Side-chain swaps in a minibinder against a cupin domain protein

The target is a cupin type-2 domain-containing protein from Alphaproteobacteria.

Target sequence: MRPSFGQTRSDIRRNHGLLTPESHEWITQPDWPGAELAVLISPDMGAKFAMALVRSAQGLSEIAPAREGIARFLFVLEGSIETSTGQELQPEGFAFLPPGDSATLNAGADTRFVLFEWRFLSRGALPAAVFGSVAEIDNTPLRGDDWLMVQKMLPTDAGFDGEFNIMNFHPGASLAYVETHFMEHGLLMLDGGGVYRLDDRWYPVGAGDAIWMGPHVPQWFGALGRTPSRYLIYKNYNRSPLAER

Starting binder sequence: SELMNKIRNEISRLENLQLKNQELIFIKDLDIQFLKDTLEEAENGEDEEALRQEAIAILEVFIGMIKRTKEKQGVDVSGLLKIVQDFLKSIQ

The predicted pose of the binder on its target:
Amino acid sequence: MRPSFGQTRSDIRRNHGLLTPESHEWITQPDWPGAELAVLISPDMGAKFAMALVRSAQGLSEIAPAREGIARFLFVLEGSIETSTGQELQPEGFAFLPPGDSATLNAGADTRFVLFEWRFLSRGALPAAVFGSVAEIDNTPLRGDDWLMVQKMLPTDAGFDGEFNIMNFHPGASLAYVETHFMEHGLLMLDGGGVYRLDDRWYPVGAGDAIWMGPHVPQWFGALGRTPSRYLIYKNYNRSPLAER
Amino acid sequence: SELMNKIRNEISRLENLQLKNQELIFIKDLDIQFLKDTLEEAENGEDEEALRQEAIAILEVFIGMIKRTKEKQGVDVSGLLKIVQDFLKSIQ
Repeated sequence: MRPSFGQTRSDIRRNHGLLTPESHEWITQPDWPGAELAVLISPDMGAKFAMALVRSAQGLSEIAPAREGIARFLFVLEGSIETSTGQELQPEGFAFLPPGDSATLNAGADTRFVLFEWRFLSRGALPAAVFGSVAEIDNTPLRGDDWLMVQKMLPTDAGFDGEFNIMNFHPGASLAYVETHFMEHGLLMLDGGGVYRLDDRWYPVGAGDAIWMGPHVPQWFGALGRTPSRYLIYKNYNRSPLAER
Repeated sequence: SELMNKIRNEISRLENLQLKNQELIFIKDLDIQFLKDTLEEAENGEDEEALRQEAIAILEVFIGMIKRTKEKQGVDVSGLLKIVQDFLKSIQ
């Protein structure tokens, strides 16, 4: 749906936010020469992580390193990212970088990617960096529903403090119930669309829309359209909220 | 307003509909909650034309779910489907 002049579909509430492309402000800054960033989710809105879109027409000769204690996840939408350790990430390629990772990253021309940053909740030794592509990730039914498939891009062992998943919905599929949980999400719609219910708000969403889901917000999605719907979703905290915060 | 009255009437029709199929009950309860949330937004002064356009999209999702339930389980969906389809037409 395209908003009327002077309006936006973006809607920011105490416990969730919808961030839509027509409202994105693309900024430059000294740490990212040659790129523009649209910061969609940040601690200032109440999130315990940041999520940004990054684009570079001419490419980036070096992506600025993360601050101390910060992990990163990158997901390529268009173009390519190359690492100093020899990985090349094509569209729907991804990387997890633990805190203190020394690899440098270069983006090719006409590159767009999603960047997540968060303070990593360690359980001792840090996990190794992970590089991959969605095409190589097993697509498995969620709770036995083969109309709702999940690709988990990170290992599920105790070394990782969260998850990054692709959710894949057949037309007419939906989450089985309205969920609540202490974990937050950052989400980017990749293909298709439907309705995301967040708290008492019901949002039509499509490709390019982003969502922050705060702790305990009631959440539900139903897919609409003739083609599959897909989204990238971050779930923070594979840690007890009582012991390790 | 005319939209608010239509929403109130639809909530009543849905609340009076007795269903036994658990998936249809879930869809009915989602629709009721959606309509109650929409009514509250209208009462708080939200733009009713925007609410109407959003409702059209959301009701099409519910209709799709109802049709999927029929295809998947072979159950009679005609009571719920008619109520939802008639409401959708009334606000288009």

Every structure and effect described here comes from a model's predictions, not from measurement.

The first trial swaps Glu54 to Phe in the binder's third helix. The variant shows essentially unchanged predicted binding. Glu54 rests against the target's Pro204, and the ring extends that contact to Val195 and Trp202. However, the binder's Gln33 and Ile58 lose touch with Trp202, and its Glu41 loses a salt bridge to the target's Arg201. Gains and losses may cancel, and the starting design remains the incumbent.

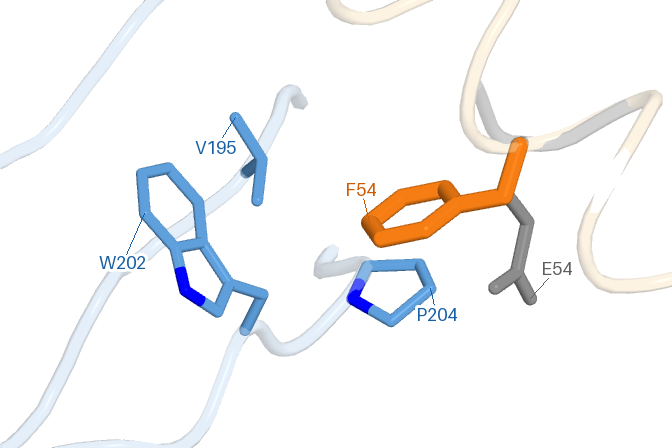
Glu54 to Phe, with the old binder laid onto the new pose, the old side chain in gray, the new in orange, and the target's Val195, Trp202 and Pro204 in blue. Only one of the repeated predictions is pictured each time, with dashes for its possible hydrogen bonds; only those that persist from model to model count as bonds in the text.

The second trial swaps Gln33 to Phe in the binder's second helix. Predicted binding drops. Gln33 lies against the target's Trp202, but the model cannot place the Phe version reliably, so contacts offer no explanation. The incumbent stays.

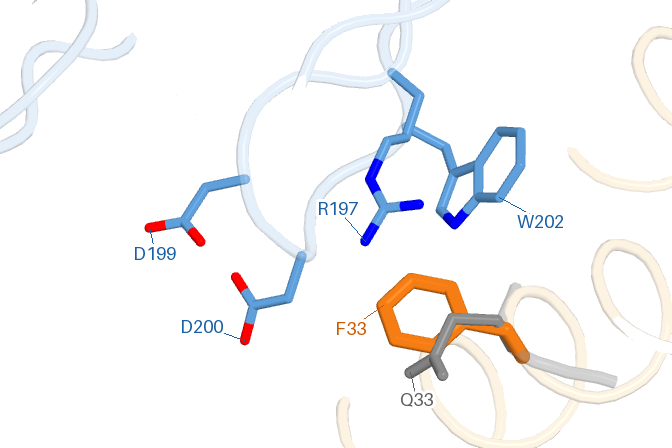
Gln33 to Phe, with the target's Arg197, Asp199, Asp200 and Trp202.

The third trial pairs Leu30 to Ile in the second helix with Arg68 to Tyr in the third. Given both, the model expects about the same binding. Ile30 meets the target's Trp202 and Trp220, as leucine does. Tyr68 gives up arginine's salt bridge to the target's Asp145, but keeps Trp147 and reaches His170, Pro171 and Gly172, perhaps an even trade of charge pairing for packing. Neither swap is kept.

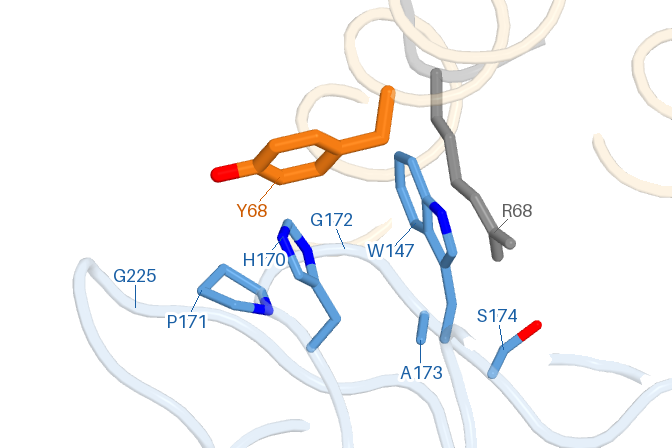
Arg68 to Tyr, with target residues including Trp147, His170, Pro171 and Gly172.

The fourth trial swaps Gln33 to Asn and Glu41 to Leu, both in the second helix. Together they make the binder stickier in the prediction. Asn33 only grazes the target's Trp202, and Leu41 trades the salt bridge with the target's Arg201 for a faint touch. Nearby, the binder's Asp37 gains a salt bridge to the target's Arg197, and its Glu40 no longer sits close to the like-charged target Asp200. A better arrangement of charges may explain the gain, though neither swap can be credited alone. This variant becomes the incumbent.

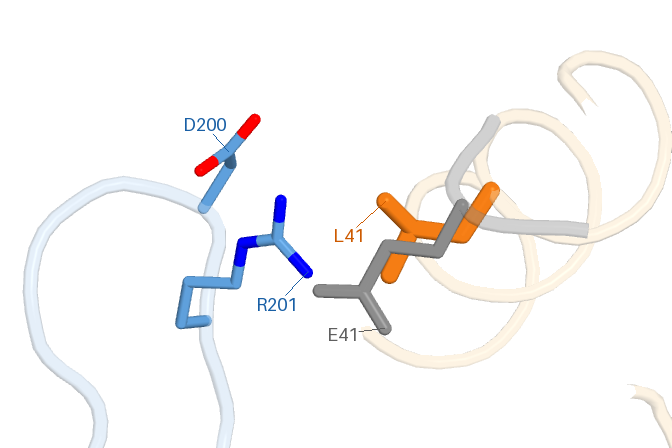
Glu41 to Leu, with the target's Asp200 and Arg201.

The fifth trial swaps Glu54 to Trp and Phe62 to Ser in the third helix. The variant shows greatly reduced predicted binding. In the incumbent, Glu54 touches the target's Pro204 and Phe62 its Trp202, while neither replacement can be placed with confidence. Losing an aromatic contact could be costly, as could adding a bulky tryptophan, but the trial cannot separate them. Both are dropped.

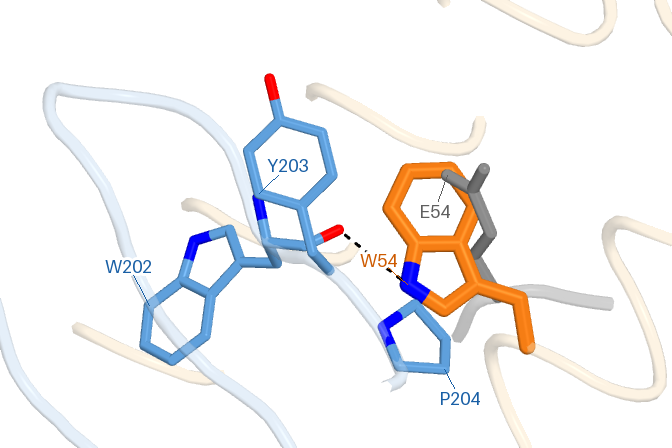
Glu54 to Trp, with the target's Trp202, Tyr203 and Pro204.

The sixth trial swaps Asp37 to Ser and Leu41 to Asp in the second helix. Modelled binding falls. Asp37 has a salt bridge to the target's Arg197 and a hydrogen bond to its Trp202, whereas serine bonds only to the backbone of the target's Asp200. Asp41 hardly reaches the target's Arg201. The binder's Asn33 picks up a hydrogen bond to Trp202, apparently too little compensation, and the incumbent stands.

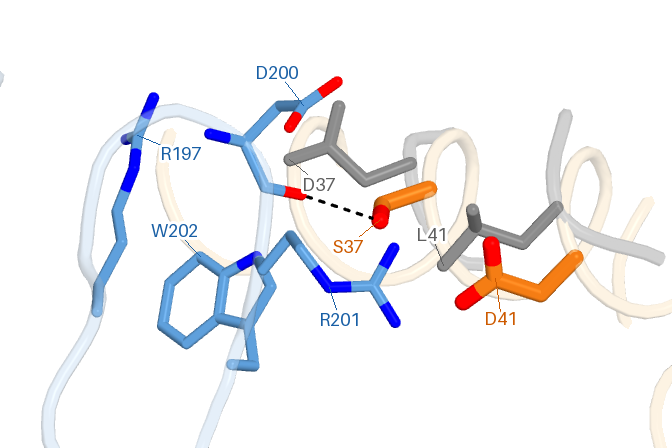
Asp37 to Ser and Leu41 to Asp, with the target's Arg197, Asp200, Arg201 and Trp202.

The seventh trial swaps Glu54 to Phe, now in a binder carrying Asn33 and Leu41. The model expects sharply diminished binding. Glutamate's contact with the target's Pro204 gives way to an uncertain placement, leaving the cause unclear. The same swap is neutral in the starting design, so its effect seems to depend on the surrounding sequence. The incumbent is unchanged.

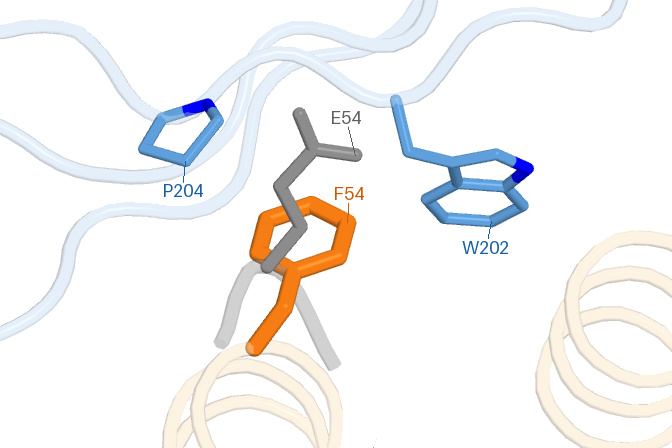
Glu54 to Phe, with the target's Trp202 and Pro204.

The eighth trial swaps Val61 to Leu in the third helix. This leaves the binder less sticky in the model. Valine sits against the target's Gly194, Val195, Gly222 and Leu224, and leucine exchanges Gly194 for Trp220. Farther along the helix, Met65 loses the target's Ser174 and Arg68 loses its Ala173. In this setting the longer side chain may nudge the helix off that target loop. The swap is set aside.

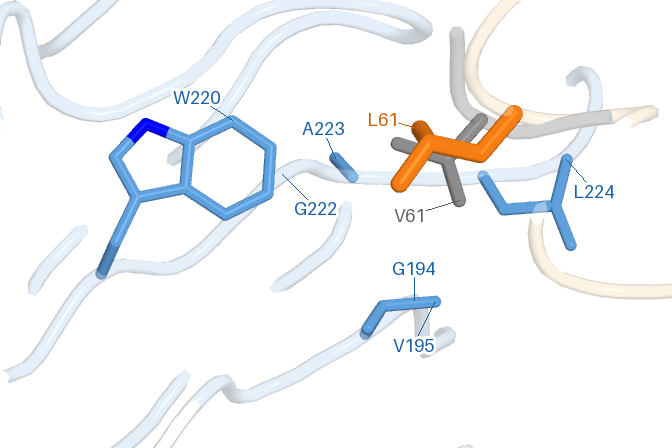
Val61 to Leu, with target residues including Val195, Trp220, Gly222 and Leu224.

The ninth trial swaps Leu41 to Arg. Computed binding drops. Leucine only brushes the target's Asp200 and Arg201, and the arginine has no dependable modelled position. Repulsion from Arg201 is conceivable, but no contact shows it. Leu41 stays.

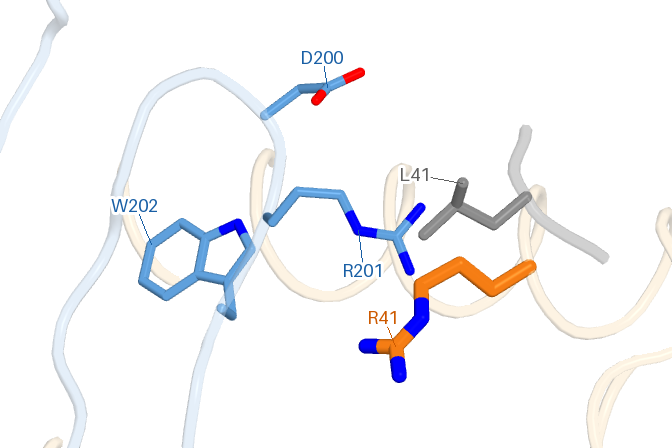
Leu41 to Arg, with the target's Asp200, Arg201 and Trp202.

The tenth trial combines Glu46 to Tyr in a binder loop with Met65 to Leu in the third helix. Given the pair, the model expects weaker binding. Tyr46 forfeits glutamate's salt bridge to the target's Arg201 and only skims that residue and Arg13. Leu65 keeps methionine's contacts with the target's Ser174 and Trp220. The lost charge pair is the likelier cause, though it is not tested alone. Neither swap goes forward.

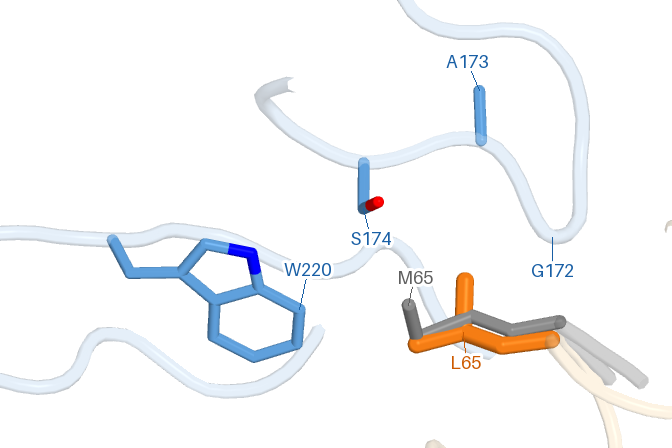
Met65 to Leu, with the target's Gly172, Ala173, Ser174 and Trp220.

The eleventh trial swaps Ala42 to Leu in the second helix. The binder is predicted to be about as sticky as before. Neither side chain makes lasting contact with the target. The binder's Asp37 loses its salt bridge and its Glu40 again approaches the target's Asp200, with little apparent cost, which cautions against leaning too hard on those charges as an explanation. The incumbent holds.

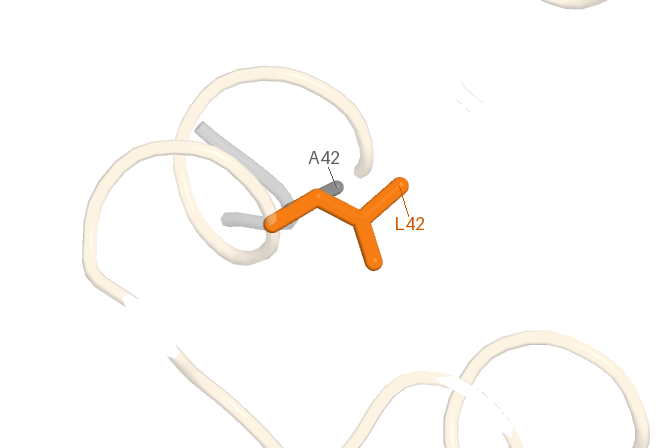
Ala42 to Leu, with no target residue close enough to be drawn.

The twelfth trial swaps Ile58 to Val in the third helix. The variant shows greatly improved predicted binding. Both side chains touch the target's Val195 and Trp202, and the only added contact is the binder's Leu41 settling against the target's Arg201. That hardly accounts for so large a gain. Valine is one carbon smaller, so it may let the helices seat more comfortably on the target's strands. Val58 joins the incumbent.

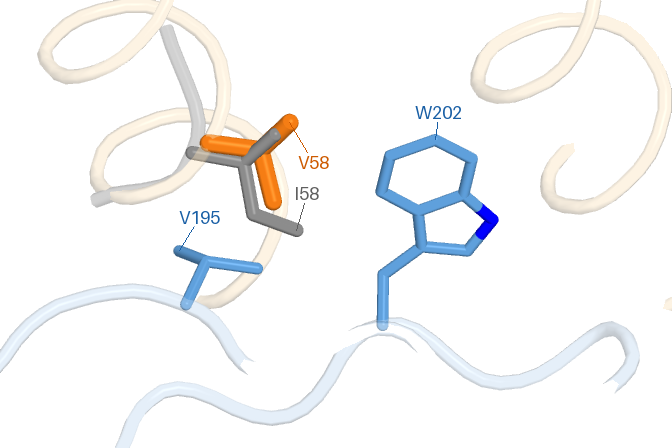
Ile58 to Val, with the target's Val195 and Trp202.

The thirteenth trial swaps Glu23 to Arg in the second helix. Predicted binding stays about level. Glutamate has no consistent partner on the target, while arginine forms hydrogen bonds to the target's Ser174 and the backbone of Ala176. Such bonds compete with water and may bring little net benefit here. The incumbent stays as it is.

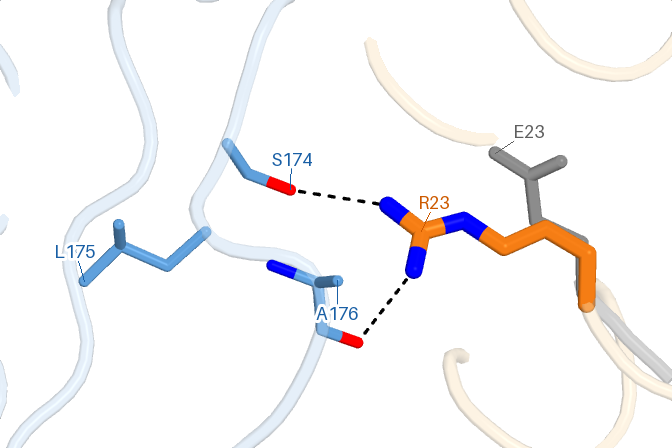
Glu23 to Arg, with the target's Ser174, Leu175 and Ala176.

The fourteenth trial swaps Glu54 to Phe and Val61 to Leu together. The model expects much stronger binding. Phe54 adds the target's Val195 and Trp202 to the Pro204 contact. Leu61 leaves Val195, keeps the target's Gly222 and Leu224, and reaches its Gly172 and Trp220. On the second helix, Asn33 gains hydrogen bonds to the target's Arg197 and Asp200, while Asp37 loses its contacts with both and its hydrogen bond to Trp202.

Each swap alone lowers predicted binding in the earlier incumbent with Asn33, Leu41 and Ile58. The smaller Val58, lying between them on the same helix face, may now make room, or the two may need each other. Both are carried forward.

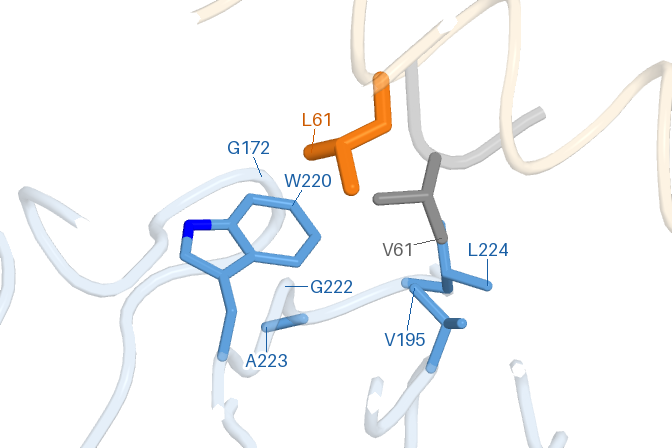
Val61 to Leu, with target residues including Gly172, Trp220, Gly222 and Leu224.

The fifteenth trial swaps Glu23 to Arg in this new incumbent. It renders the binder stickier in the prediction. Where glutamate has no stable contact, arginine hydrogen-bonds to the backbone of the target's Ala176. That bond also appears in the thirteenth trial without benefit, so it cannot be the whole explanation, and the repacked interface may support it better. The swap is kept.

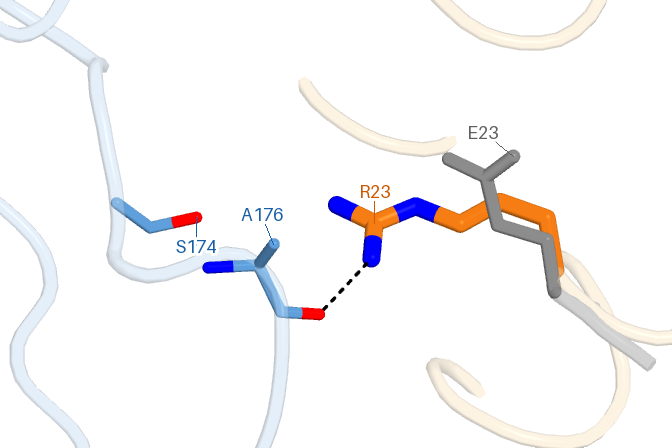
Glu23 to Arg, with the target's Ser174 and Ala176.

The best design overall carries Arg23, Asn33, Leu41, Phe54, Val58 and Leu61. Its interface is modelled with confidence, and its predicted binding is far better than that of the start.

Final binder sequence: SELMNKIRNEISRLENLQLKNQRLIFIKDLDINFLKDTLELAENGEDEEALRQFAIAVLELFIGMIKRTKEKQGVDVSGLLKIVQDFLKSIQ

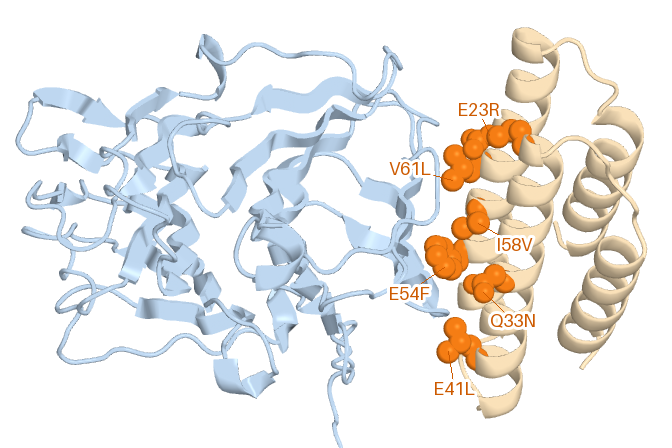
The whole final complex, with the target in pale blue, the binder in pale orange and the side chains that differ from the start as orange spheres.

The predictions favor a binder that covers the target's Val195, Trp202 and Trp220 with a fitted hydrophobic face, made of Leu30, Phe34, Phe54, Val58, Leu61, Phe62 and Met65. The binder's Phe26 and Arg68 extend that face to the target's loops at Tyr177 and Trp147, respectively. Size matters within the patch: valine is preferred to isoleucine at 58, and the larger Phe54 and Leu61 help when introduced together beside it.

Around that face, the predictions favor short polar side chains at binder positions 33 and 37 for hydrogen bonds to the target's Arg197, Asp200 and Trp202, leucine at 41, and, with the final packing in place, arginine at 23. They argue against Phe at 33 and Arg at 41 and, less certainly because the swaps come in pairs, against giving up Asp37, Glu46 or Phe62. They also warn against adding bulk at 54 or 61 without regard to the neighboring side chains.